Shaping a minibinder for bacterial single-stranded DNA-binding protein

A tryptophan offers its broad ring from one strand of this binding site, amid charged side chains and next to a loop of small residues. It belongs to the target, bacterial single-stranded DNA-binding protein, which protects unwound DNA.

Target sequence: MSRSLNKVTLIGNLGADPEIRTTPNGSKVAQFSLATGRQWTSASGEKQEKTEWHKCVAWNAKGRGTGLADVIERYVKKGDKLYVEGEIQYRQYEDKDKQTRYVTEINVREILLLGGGKGGDGGFESARPAKAASGKGGDAGFSDFPEAMDGDDDLPF

Starting binder, 90 residues: GHIMKARLNPEERESARKASPDMIREMEEFARDYLKDPNAVVKLEQEGDELDLYVYGNNVSDDRKMWGMNFVIQYMMILVEEAEEAEAQQ

Structure prediction before any mutation:
């Protein structure tokens, strides 16, 4: 019996509110994009930045009490910082123009709400007491600038 | 033509061979909801030893296409797994 491991762990911020759907059999699924950023200095000495967007899908497990999609629906919004653990899946599909499209998705198995999206709630310091509740005002402070990713190089593989 | 077509991997293909007609209808209902197209159709078609899942429809936004195919396939696998668990509990 051969063994393998397929495990992805990510910490990042959501780019938009999760999309929630209820299935015909009454369960739920959540989908969201998670942003992770990195910075490095190129061989020419220029500072470089890159944001990677990860497509995440989380299903409620049947028969469990509060499932992953329920937690995401209730507690996770645009801009929030989230720990995600799951499995990577690669898929190809052919669109209506007969072009092959490649999609990489994370099948989420576990999340941790990293409260406040700011290593402690900095993004929601009192500055947005109740008002943040609406997400109104588009404080899309969710940024593709996760400052916490400054300067660390890529994983070496 | 189809709006999306995907080749199933071996695990998905084995699951799809167990899908009942009722499960295919549930997959269509799910697809119709996420595409906002009450006429969307989901089909499984064999090509040699491979199995492809097709979604047909119209009025589909590009954003929904990005998420949609894997979504329908994952739902199929959940339906099959749930049916197998229900039989094991009898």
């Amino acid at each position: 019996m051969s063994r393998s491991l397929n495990k992805v762990t990510l910490i990042g911020n959501l780019g938009a509110d999760p999309e929630i759907r209820t299935t015909p059999n009454g369960s739920k699924v959540a989908q969201f994009s998670l942003a992770t950023g990195r910075q490095w200095t190129s061989a020419s000495g220029e500072k470089q930045e890159k944001t990677e967007w990860h497509k995440c899908v989380a299903w409620n497990a049947k028969g469990r009490g509060t499932g992953l999609a329920d937690v995401i629906e209730r507690y996770v919004k645009k801009g929030d910082k989230l720990y995600v653990e799951g499995e990577i899946q690669y898929r190809q599909y052919e669109d209506k123009d007969k072009q092959t499209r490649y999609v990489t998705e994370i099948n989420v198995r576990e999340i941790l709400l990293l409260g406040g999206g700011k290593g402690g709630d900095g993004g929601f310091e009192s500055a947005r007491p109740a008002k943040a509740a609406s997400g109104k005002g588009g404080d899309a402070g969710f940024s593709d600038f996760p400052e916490a990713m400054d300067g660390d190089d890529d994983l070496p593989f | 033509g189809h709006i999306m077509k995907a080749r199933l991997n071996p695990e998905e293909r084995e699951s799809a061979r167990k899908a009942s007609p009722d499960m295919i209808r549930e997959m269509e209902e799910f697809a119709r909801d996420y595409l906002k197209d009450p006429n969307a159709v989901v089909k499984l078609e064999q090509e040699g030893d491979e199995l492809d899942l097709y979604v047909y429809g119209n009025n589909v936004s590009d954003d929904r296409k990005m998420w949609g195919m894997n979504f329908v396939i994952q739902y199929m696998m959940i339906l099959v797994e749930e049916a197998e668990e229900a039989e094991a509990q009898q």

Every structure here is computed, and every verdict on binding comes from a prediction, not a measurement. The binder's third helix lies across the target's strands and meets that tryptophan, Trp59, while its first strand pairs with target Glu94. Each variant edits the baseline, the best binder so far.

1. Changing arginine 7 to glutamine and tyrosine 75 to glutamine is predicted to diminish binding sharply. On the binder's third helix, Tyr75 rests against target Thr23, Pro24 and Asn25, whereas binder Arg7 only grazes the surface. The variant has no reliable pose; losing the ring is the likelier cause, though neither edit is isolated.

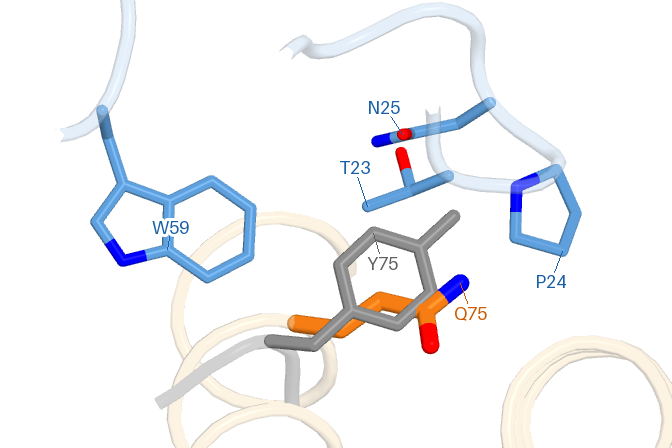
Tyrosine 75 to glutamine near target Thr23, Pro24, Asn25 and Trp59, with the old side chain gray, the new orange and the target's residues blue. In every panel, a dashed line is a polar contact in that particular model; only those that persist from model to model count as bonds in the text.

2. Glutamate 12 to lysine underperforms badly in silico. From the first helix, the glutamate forms a salt bridge with target Arg91 and a hydrogen bond with Gln89. Lysine probably turns attraction into repulsion, although the variant cannot be placed with confidence.

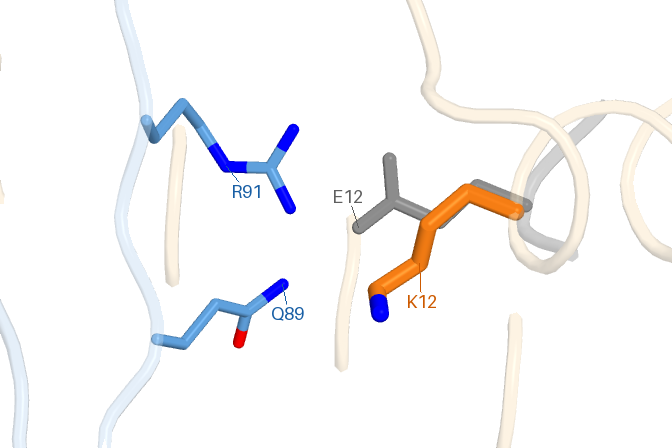
Glutamate 12 to lysine, laid onto the earlier pose, near target Gln89 and Arg91.

3. Histidine 2 to aspartate is predicted to boost binding. The histidine, just ahead of the first strand, only brushes target Lys96, while aspartate's negative charge makes a salt bridge with it. Binder Ile3 also gains a backbone hydrogen bond to that lysine, plausibly securing the strand's end. This becomes the baseline.

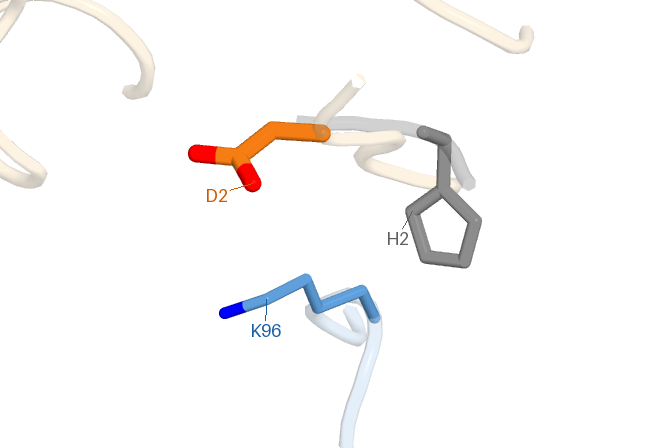
Histidine 2 to aspartate beside target Lys96, with the old binder laid onto the new pose.

4. Together, isoleucine 3 to glutamine, phenylalanine 71 to methionine and tyrosine 75 to asparagine underperform in silico. Binder position 3 loses its backbone bond to target Lys96, and Met71 trades target Val57 for Trp59. The short Asn75 touches target Trp59 but gives up Thr23 through Asn25. Any of these losses could contribute.

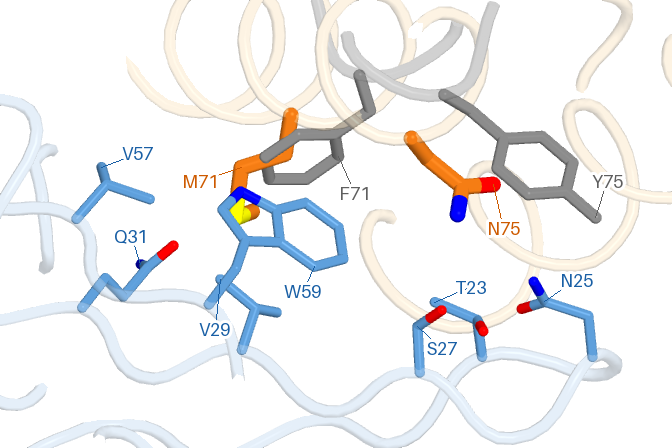
Phenylalanine 71 to methionine and tyrosine 75 to asparagine, near target Asn25, Val29, Val57 and Trp59.

5. Isoleucine 3 to tyrosine with phenylalanine 71 to leucine is predicted to boost binding greatly. Tyr3 leans on target Lys96 without the backbone bond, and binder Lys5 regains a salt bridge to target Glu94. On the third helix, Leu71 leaves target Val29 and Gln31 to sit against Val57 and Trp59, a greasy patch that may suit a smaller side chain. The credit cannot be divided, and both edits carry forward.

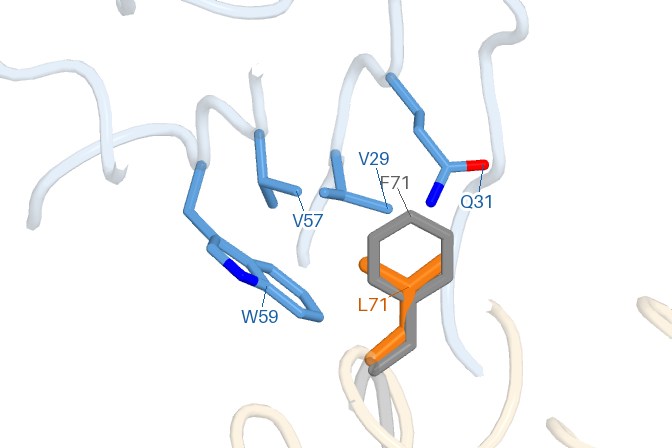
Phenylalanine 71 to leucine among target Val29, Gln31, Val57 and Trp59.

6. Tyrosine 3 to leucine, methionine 4 to leucine and arginine 64 to lysine jointly diminish predicted binding. Leu3 restores the backbone bond to target Lys96, and Lys64 keeps the bridge to target Glu19. But where Met4 stretches along target Tyr93, Glu94 and Asp95, branched Leu4 hardly reaches, so thinner packing along the first strand may be responsible.

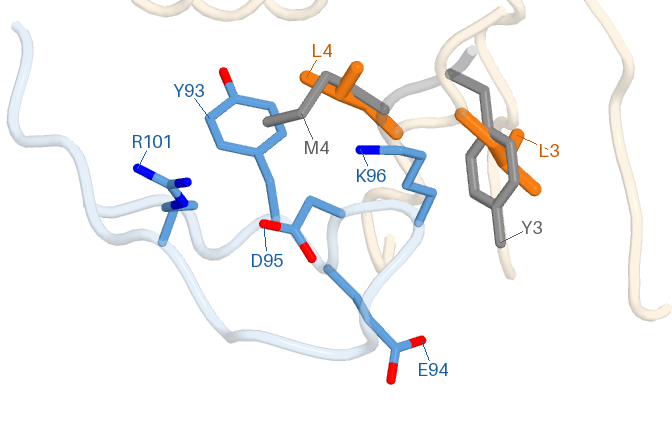
Methionine 4 to leucine and tyrosine 3 to leucine, beside target Tyr93 through Lys96.

7. A variant combining lysine 36 to glutamate, tryptophan 67 to methionine and methionine 69 to threonine outperforms the baseline in silico. In a binder loop, Lys36 puts a positive charge near target Arg21, and Glu36 replaces that mismatch with a salt bridge. Position 67 still meets target Lys55 and Glu105, and position 69 target Tyr93. The charge reversal is an appealing explanation, though untested alone. All three edits enter the baseline.

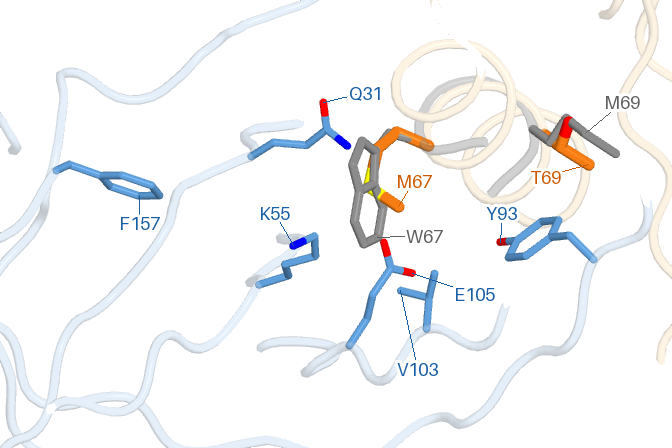
Tryptophan 67 to methionine and methionine 69 to threonine, near target Lys55, Tyr93 and Glu105.

8. With leucine 71 to tyrosine and tyrosine 75 to histidine, predicted binding falls steeply. Tyr71 adds hydrogen bonds to target Gln31 and Glu105, while His75 bonds to target Ser27 but lets go of Pro24 and Asn25. New polar contacts apparently cannot offset the lost loop contacts, the extra bulk at 71, or both.

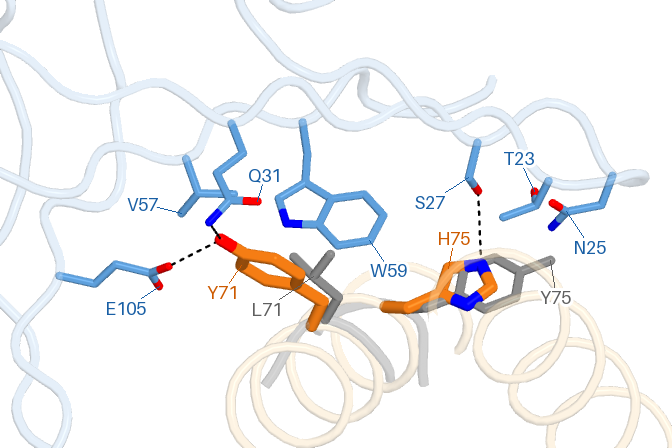
Tyrosine 75 to histidine and leucine 71 to tyrosine, near target Ser27, Gln31, Trp59 and Glu105.

9. Glutamate 36 to aspartate, tyrosine 75 to proline and leucine 79 to methionine underperform by a wide margin in silico. The shorter Asp36 misses target Arg21, and Pro75 loses target Pro24 and Asn25, though Met79 still touches the latter. Proline, lacking a backbone hydrogen bond donor, may also disturb the third helix.

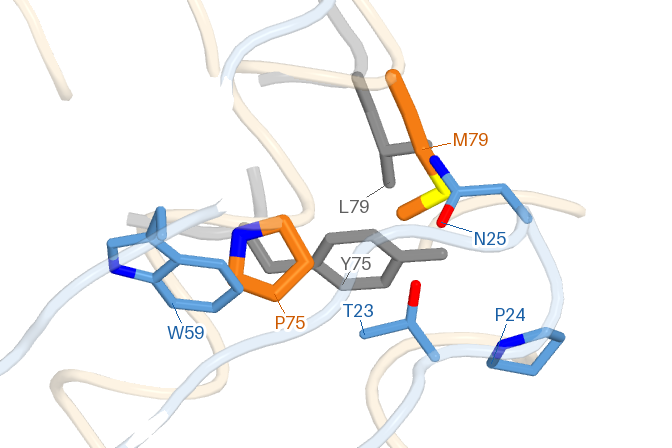
Tyrosine 75 to proline and leucine 79 to methionine, near target Thr23, Pro24, Asn25 and Trp59.

10. Glutamate 26 to aspartate, aspartate 63 to glutamate and lysine 65 to methionine leave predicted binding about level. Asp26 settles against target Pro24, Glu63 drops a salt bridge to target Arg101, and position 65 has no lasting contact either way. These shifts may be minor or may cancel, and the baseline stays.

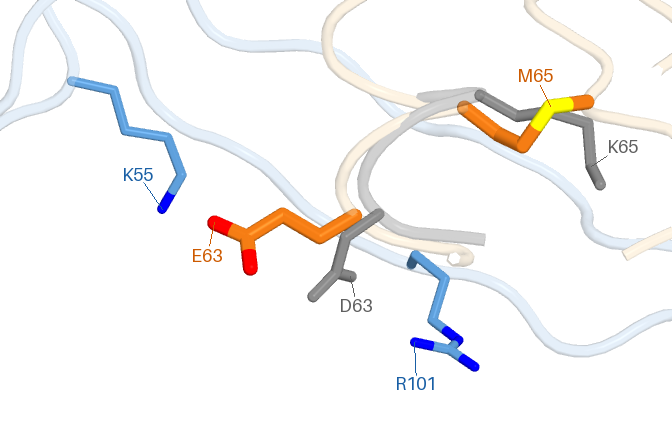
Aspartate 63 to glutamate and lysine 65 to methionine, with target Lys55 and Arg101.

11. Tyrosine 75 to valine is predicted to diminish binding severely. No dependable pose emerges, and this time the edit stands alone. Tyrosine spans target Thr23, Pro24, Asn25 and Trp59 and hydrogen bonds to Asn25; small, nonpolar valine presumably offers neither the reach nor the bonding.

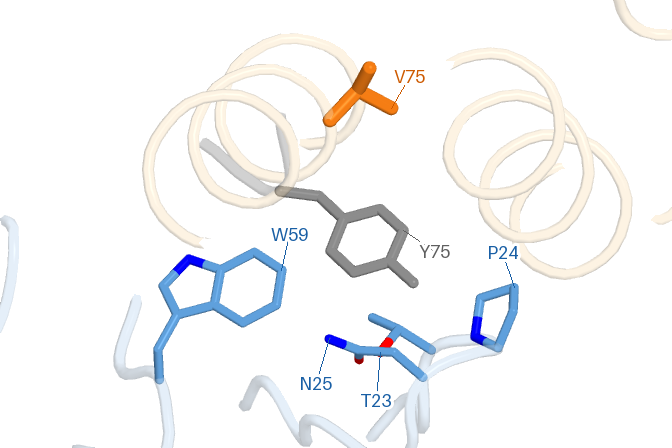
Tyrosine 75 to valine, laid onto the earlier pose, near target Thr23, Pro24, Asn25 and Trp59.

12. Glutamate 11 to tyrosine makes little difference in silico. Unlike neighbouring Glu12, this first-helix position holds no stable target contact with either side chain, which probably explains its tolerance. The edit is not kept.

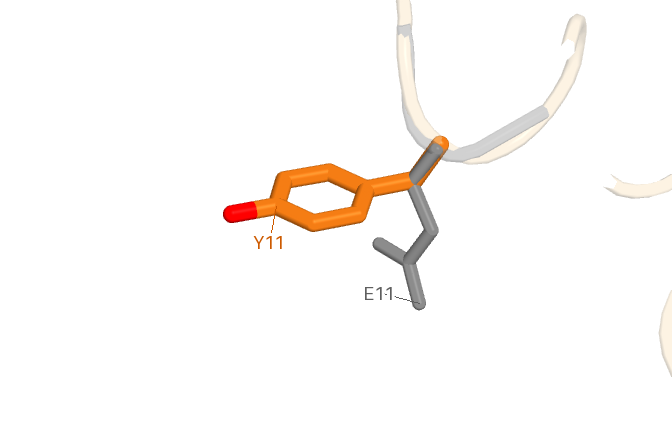
Glutamate 11 to tyrosine, with no target residue close enough to draw.

13. Pairing aspartate 33 to glutamine with tyrosine 75 to lysine diminishes predicted binding. On the second helix, Gln33 exchanges bonds to target Arg21 for one to the Thr22 backbone. Lys75 reaches target Ser27 and Trp59 but abandons Thr23 through Asn25, a loss that fits the earlier edits at this position.

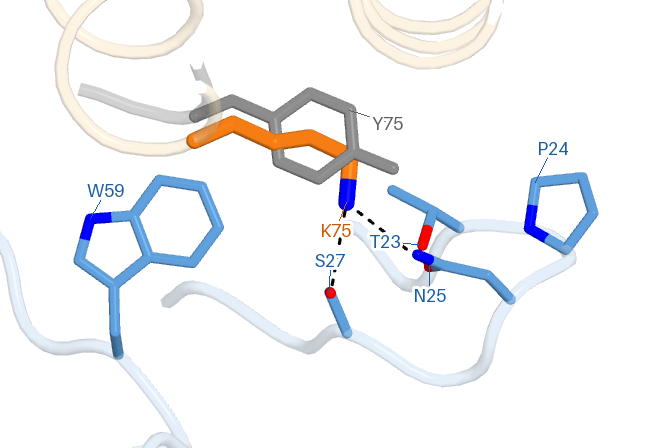
Tyrosine 75 to lysine near target Pro24, Asn25, Ser27 and Trp59.

14. Lysine 65 to arginine roughly ties the baseline in silico and is set aside. Although on the third helix, neither side chain engages the target consistently, and the charge is unchanged.

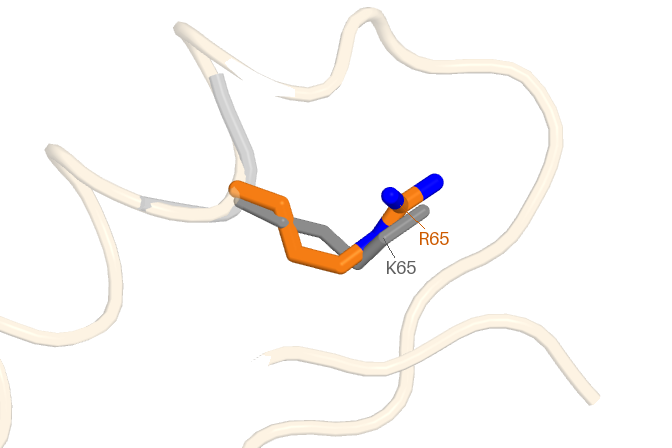
Lysine 65 to arginine, with no target residue near enough to show.

15. After aspartate 33 to serine, predicted binding is much the same. Serine loses the salt bridge to target Arg21 but keeps the backbone hydrogen bond. The bridge seems dispensable, perhaps because binder Glu36 also pairs with that arginine. The baseline keeps its aspartate.

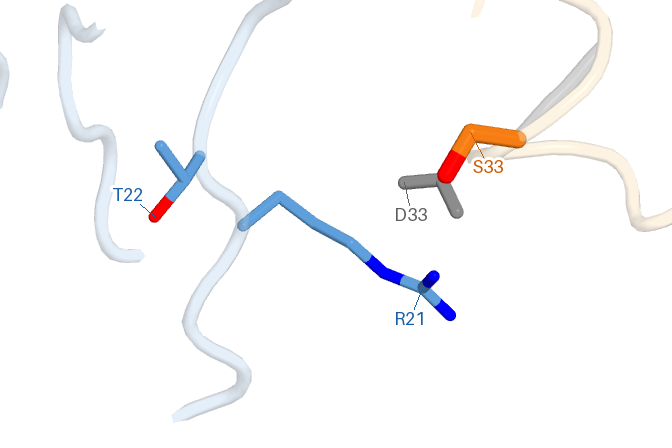
Aspartate 33 to serine beside target Arg21 and Thr22.

16. Phenylalanine 30 to tryptophan performs on a par with the baseline in silico. From the second helix, the larger ring keeps target Thr23 and Pro24 and adds Arg21, Val29 and Trp59. Binder Met67 meanwhile slips off target Lys55 and Glu105, possibly offsetting the gain, and phenylalanine stays.

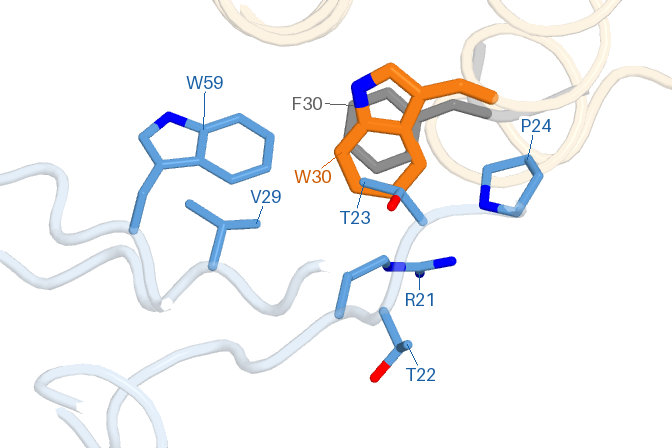
Phenylalanine 30 to tryptophan among target Arg21, Thr23, Pro24, Val29 and Trp59.

17. Aspartate 63 to valine leaves predicted binding essentially unchanged. Early in the third helix, valine forfeits the salt bridge to target Arg101 and merely skims it. As in variant 10, that pairing appears to matter little.

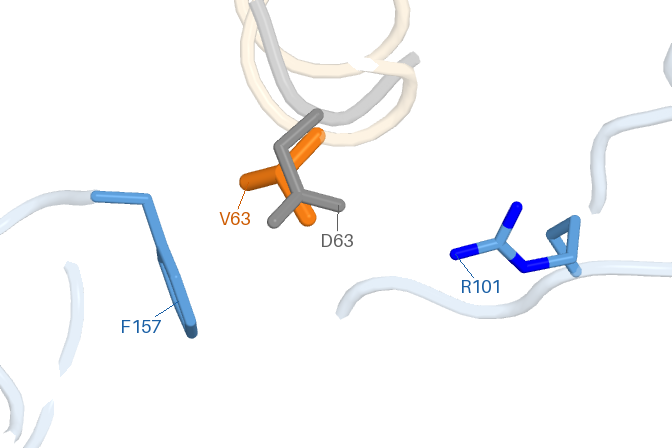
Aspartate 63 to valine with target Arg101 and Phe157.

The best design overall is variant 7, which far outperforms the start in silico. It carries Asp2, Tyr3, Glu36, Met67, Thr69 and Leu71.

Final sequence: GDYMKARLNPEERESARKASPDMIREMEEFARDYLEDPNAVVKLEQEGDELDLYVYGNNVSDDRKMMGTNLVIQYMMILVEEAEEAEAQQ

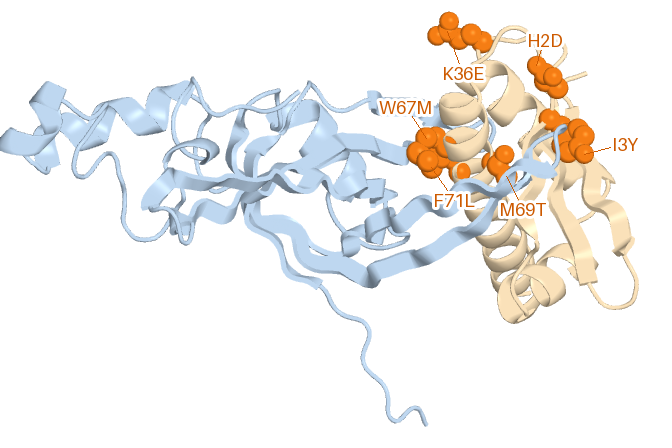
The final complex, with the target pale blue, the binder pale orange and side chains that differ from the start as orange spheres.

The predictions favor a binder whose third helix covers target Trp59 and the adjacent loop. Tyrosine at binder position 75 supplies both a broad ring and hydrogen bonding, and every variant replacing it fares worse. Nearby, the best design uses a modest hydrophobic leucine at 71, with polar Asn70 and Gln74 bonding to the target's strands, though those two are never varied.

Around that core, the predictions favor acidic side chains facing the target's basic ones: binder Glu12 at target Arg91, Asp2 at target Lys96 and, less certainly, Glu36 at target Arg21. Tyr3 and Met4 appear to give the first strand useful packing. Binder positions 11, 30, 33, 63 and 65 tolerate the single edits tried, without benefit. Avoid a positive charge at 12, avoid replacing the tyrosine at 75, and do not assume that extra contacts will boost predicted binding.